Engineer: The target is a DUF503 domain-containing protein from Phycisphaerales: MVIGVLQFEILIPGAESLKDKRRVIASLKDRLHREHMVSVAEVASQDNPRLARLGLALVATDGKRAGQVLDQISAKLRNIREGQLGDMSRTIIHGDGGDAPEPNPADLDTGLLEQEMQARALRADHS

The starting minibinder is: SDEDERKLLRLFEQIARIFLAAEELAKKEKDPEILLEFIEKFMERLEEAFREYEKIGVSEELAETFEVLYEAVKSTLEDMMEKAEKRLR

Analyst: All structures and binding outcomes here are computed, not measured.

Engineer: Does changing the binder with F12Y, E23L and F38V raise, lower or preserve predicted binding?

Analyst: It lowers it sharply. Binder position 12 keeps target I93 but loses I3, and position 23 gives up its hydrogen bond to target H33. V38 picks up target E116, and the binder shifts position. No single change can be blamed.

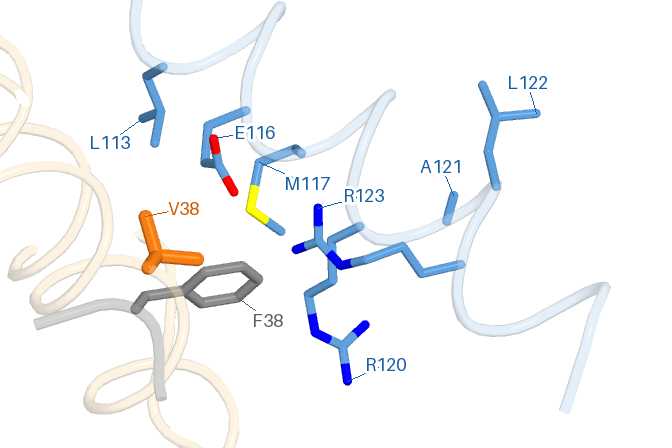
F38V near target L113, E116, M117 and R120, with the old side chain gray, the new one orange and target residues blue. These views use one predicted model apiece and draw its polar contacts as dashes; only those that persist from model to model count as bonds in the text.

Engineer: Are E13Y, F19H and K27H harmful or helpful?

Analyst: Helpful, by prediction, and this becomes the best design so far. In the binder's first helix, Y13 hydrogen-bonds to the backbone of target M1 and G95 and extends its packing to I3, H94, A100 and P101. H19 adds hydrogen bonds to target S39 and the M37 backbone, while H27 makes no lasting contact. Rings that both pack and hydrogen-bond may suit this surface, though the changes share the credit.

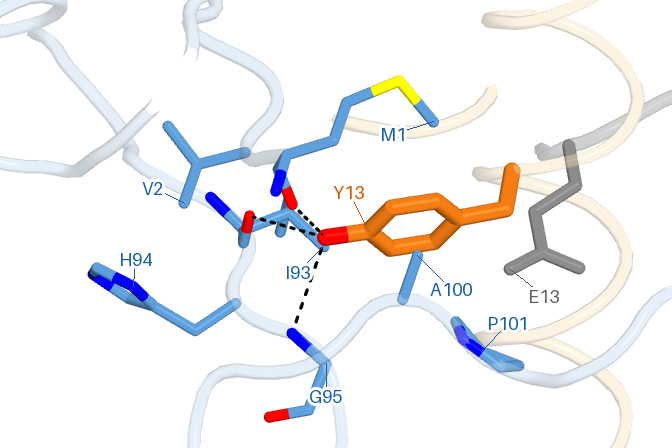
E13Y beside target M1, H94, G95, A100 and P101.

Engineer: I need at least a match for that design. Does adding A21S, E37R and V68T clear the bar?

Analyst: No, it is predicted to fall short. Reversing the charge at binder position 37 removes a salt bridge to target R120. T68 keeps valine's contacts and hydrogen-bonds to target Q7, while S21 only grazes T110. The lost charge pair is one plausible cause.

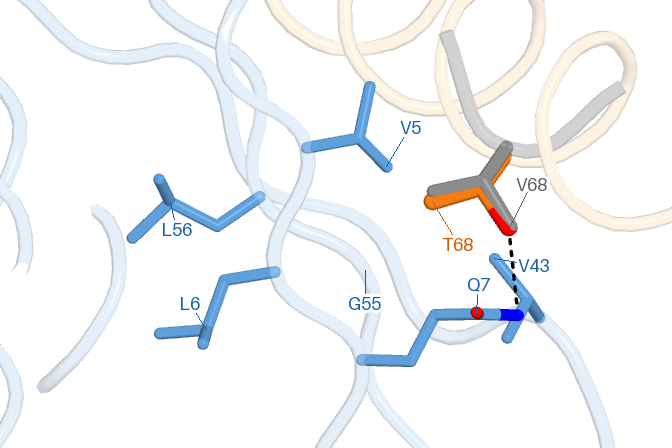
V68T beside target V5, Q7 and G55.

Engineer: What do F12R, E24K and A72L do to binding?

Analyst: They lower predicted binding greatly, leaving no reliable placement to read contacts from. Binder F12 previously lay against target I3 and I93, and A72 against S39 and V40, while E24 had no stable partner. Charge at the first site or bulk at the second could be responsible.

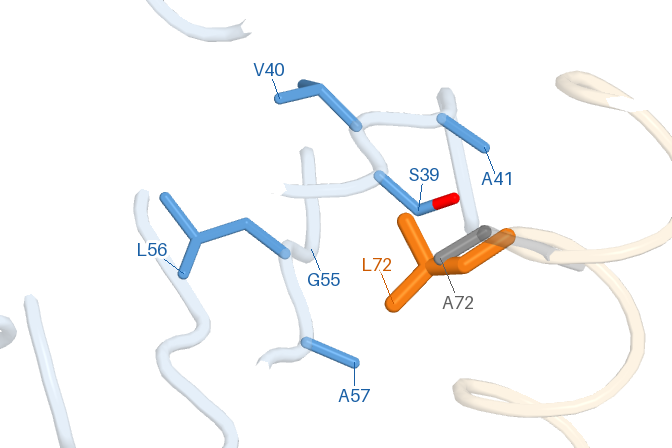
A72L near target S39, V40 and A57.

Engineer: Do F12H, F38L and V73L help or harm the complex?

Analyst: They harm it in the model. Binder H12 retains target I93 but loses I3. In the best design so far, F38 in the second helix covers target L113, E116, M117 and R120; leucine reaches only E116 and R120. Position 73 still just brushes target S39. Reduced hydrophobic coverage may explain the loss.

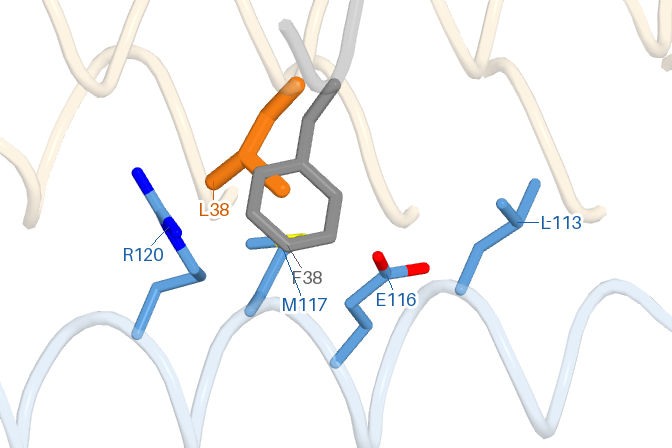
F38L facing target L113, E116, M117 and R120.

Engineer: Does E64N at least equal the best design so far?

Analyst: Yes, it is predicted to match it, but is not carried forward. Binder position 64, in the third helix, trades packing against target Q7 for a hydrogen bond to it, apparently an even exchange.

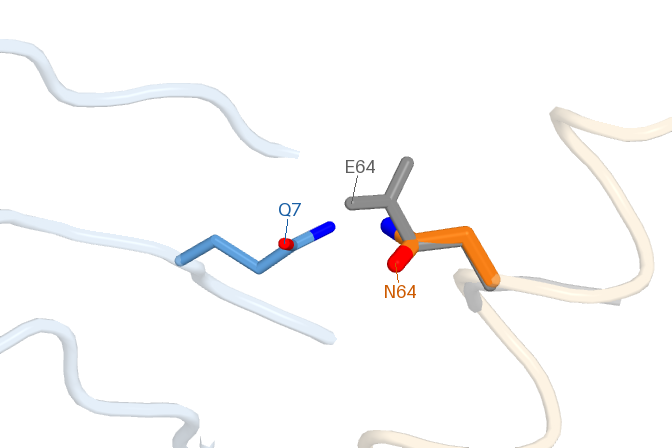
E64N next to target Q7.

Engineer: Which way do L9H, F38Q and A72Y move binding?

Analyst: Far down, according to the prediction. Binder position 9 swaps target G95 and P101 for G97, and Q38 loses all of phenylalanine's steady contacts. Y72 reaches target L56 and A57, and the binder settles differently, possibly to accommodate that large ring.

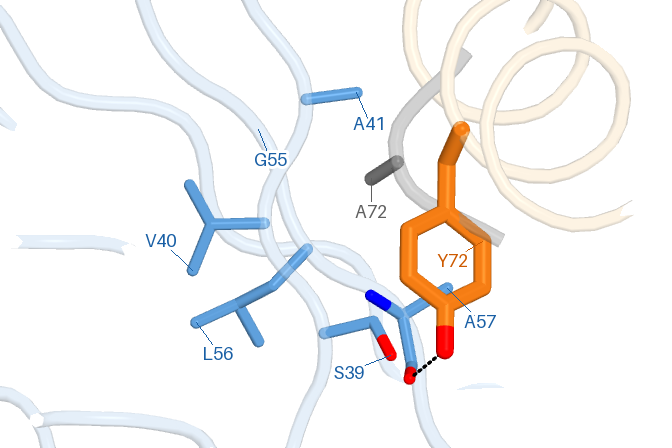
A72Y among target S39, L56 and A57.

Engineer: Is A72L alone harmful or helpful?

Analyst: It is predicted to be very harmful. Leucine keeps target S39 and V40 and adds A41, L56 and A57, yet binder Y13, R17 and H19 each lose an interaction. I infer that a large side chain props the helix away from the target's strands. That could also contribute to both earlier losses involving position 72.

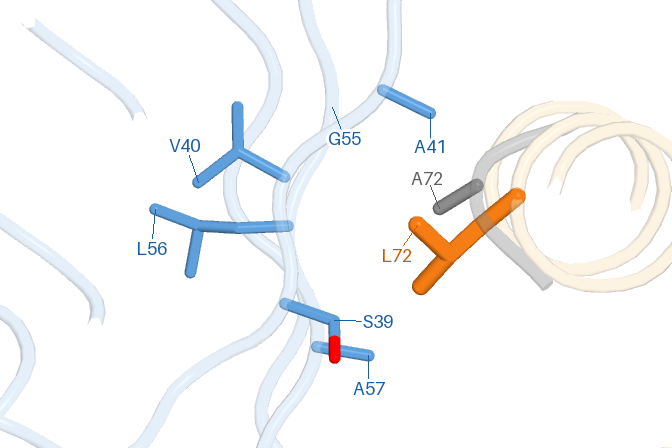
A72L against target S39, V40, A41, L56 and A57.

Engineer: Does a design with L9H, K41Y and E71L meet the bar?

Analyst: Yes, it is a predicted tie, so the best design so far stays. Binder H9 moves from target G95 and P101 to D96. Y41 gives up target L113 and a salt bridge to E116 but rests on R120, and L71 firms up contact with V43. Gains and losses may cancel.

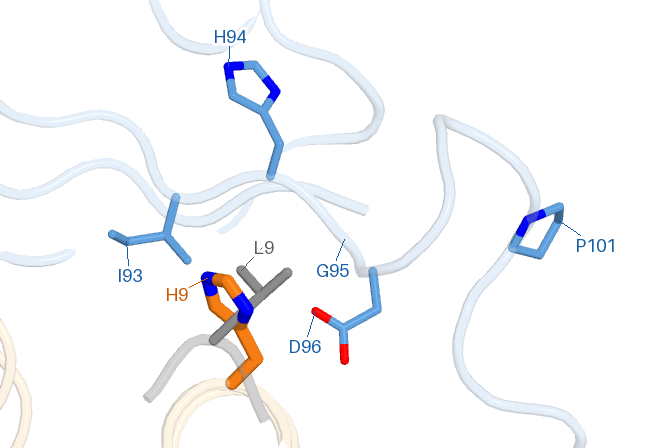
L9H near target G95, D96 and P101.

Engineer: Does E23H raise, lower or preserve binding?

Analyst: It raises predicted binding and is carried forward. Glutamate in the binder's first helix hydrogen-bonded to target H33. Histidine lets go of H33, stays against M37 and hydrogen-bonds to the V38 backbone. Binder H19 now also packs against target S39, though it loses its bond to the M37 backbone, and Y13 and R17 each lose an interaction. Pairing with backbone beside the target strand may outweigh those losses.

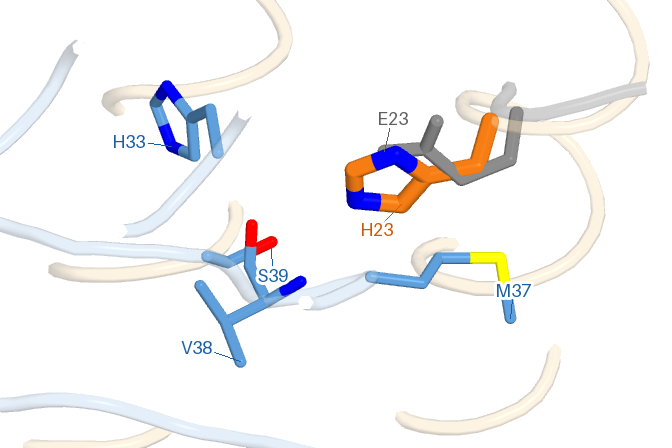
E23H beside target H33, M37 and V38.

Engineer: Would L8W help or hurt?

Analyst: It is expected to hurt. Binder L8 had no consistent contact. Tryptophan reaches target I93 and several neighbours gain contacts, but binder L69 loses target I3. The bulky ring may disturb existing packing, although the contacts don't settle this.

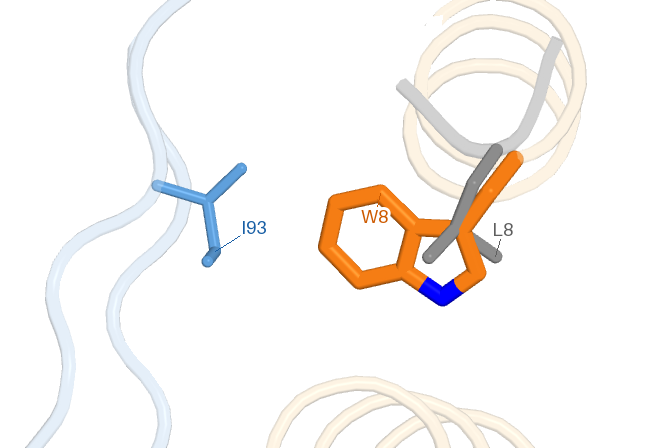
L8W next to target I93.

Engineer: Does A16N hold up against the best design so far?

Analyst: No, it falls far short in the prediction. Binder A16 sits on target I3, whereas asparagine contacts V59. Binder Y13 also loses target I3, H94 and its bond to the M1 backbone, and new salt bridges elsewhere don't compensate. A larger, polar group probably fits poorly in this tight hydrophobic spot.

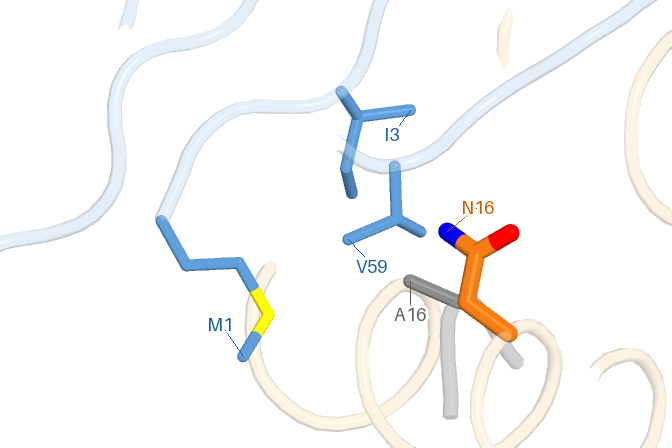
A16N near target M1, I3 and V59.

Engineer: How does E64N affect binding now that the binder has H23?

Analyst: It preserves predicted binding and is left out. Packing on target Q7 again becomes a hydrogen bond, suggesting the binder's negative charge there is dispensable.

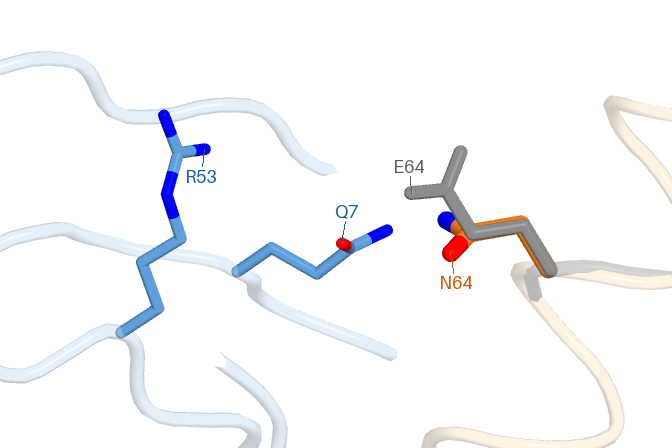
E64N near target Q7 and R53.

Engineer: Are F12M, H27R and M80F harmful or helpful?

Analyst: Neither; they are modelled as roughly neutral and aren't kept. Binder positions 27 and 80 have no regular contact before or after. M12 keeps target I93 and loses I3, as tyrosine and histidine did, so that lost contact alone may not explain their designs' decline. Staying nonpolar could matter more.

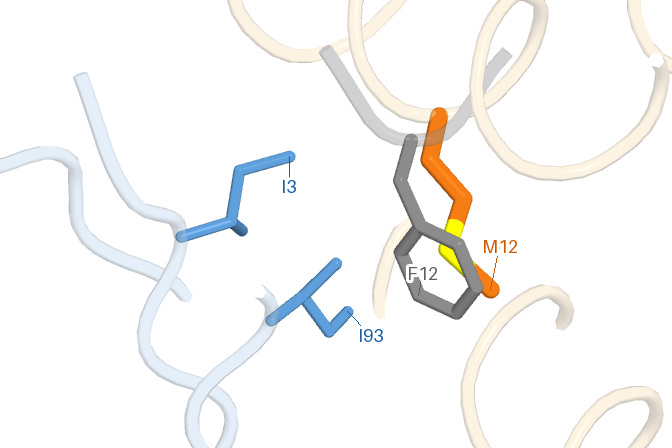
F12M beside target I3 and I93.

Engineer: Does E71L alone clear the bar?

Analyst: Yes, it draws level in the prediction, without replacing the best design so far. The binder's glutamate only skimmed target A41 and V43. Leucine packs against V43, but this hydrophobic pairing seems to add little.

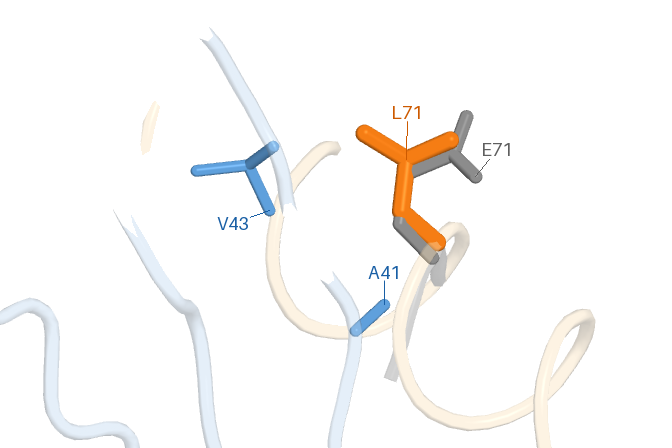
E71L near target A41 and V43.

Engineer: Does H27R alone strengthen, weaken or preserve binding?

Analyst: It preserves it, as computed, and is not adopted. Neither side chain holds a contact with the target, which probably explains the indifference.

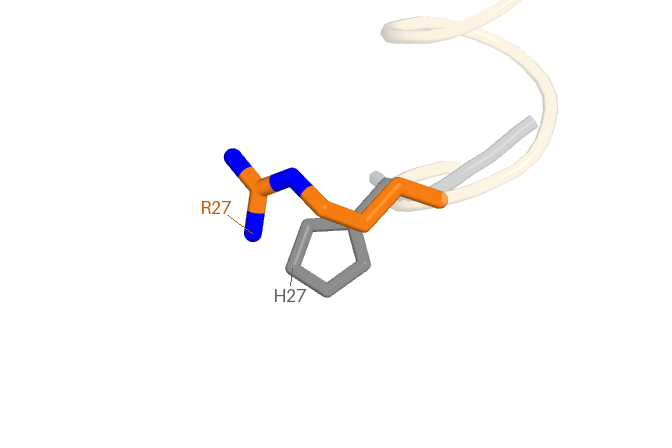
H27R, with no target residue close enough to draw.

Engineer: Do R17Q, A21R and F42M help or harm?

Analyst: Neither, by prediction, so they aren't kept. Binder R17 packed against target P103 and L108, while glutamine merely grazes M1 and P103. R21 gains a salt bridge to target E114, perhaps offsetting that. Position 42 has no persistent contact either way.

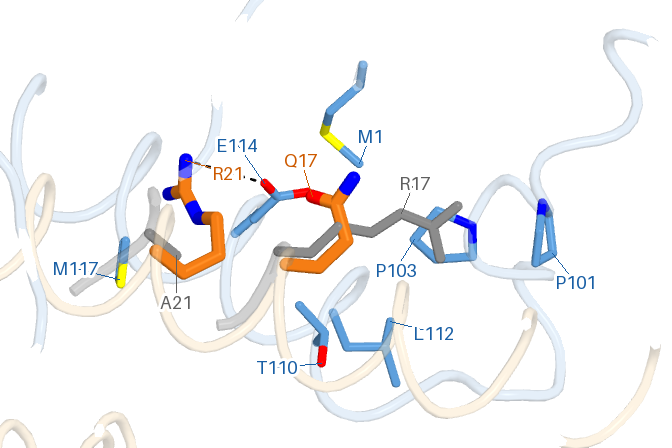
A21R and R17Q near target M1, P103 and E114.

Engineer: Which design is best overall?

Analyst: The one carrying E13Y, F19H, E23H and K27H. It is predicted to bind better than the start, with a confidently modelled interface: SDEDERKLLRLFYQIARIHLAAHELAHKEKDPEILLEFIEKFMERLEEAFREYEKIGVSEELAETFEVLYEAVKSTLEDMMEKAEKRLR

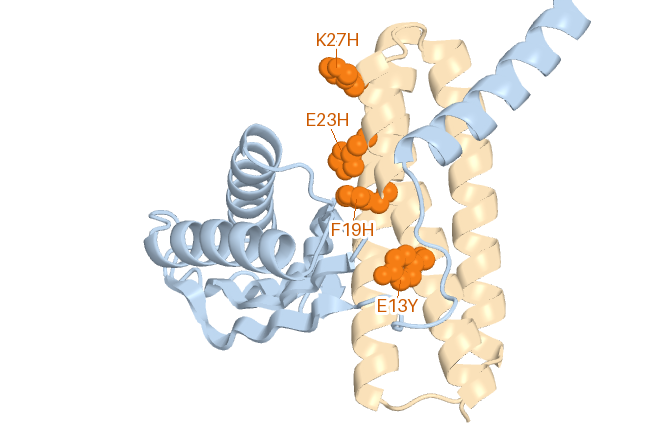
The final complex, with the target pale blue, the binder pale orange and side chains that differ from the start as orange spheres.

Engineer: What does this target want from a binder?

Analyst: The predictions favor nonpolar packing on its strands, with binder F12, A16, L20, T65, V68 and L69 covering target I3, V5, V59 and I93. They also favor rings that hydrogen-bond: binder Y13 at the backbone of target M1 and G95, H19 at S39, and H23 at the V38 backbone. Only H23's benefit was isolated. Binder S75, T76 and D79 supply polar links to target K29, S39 and V40, though they were never varied.

Binder positions 27, 64 and 71 appear tolerant. The predictions favor keeping alanine at 16 and 72 and avoiding tryptophan at 8. More tentatively, since those changes came in groups, they favor keeping E37, F38 and a nonpolar residue at 12.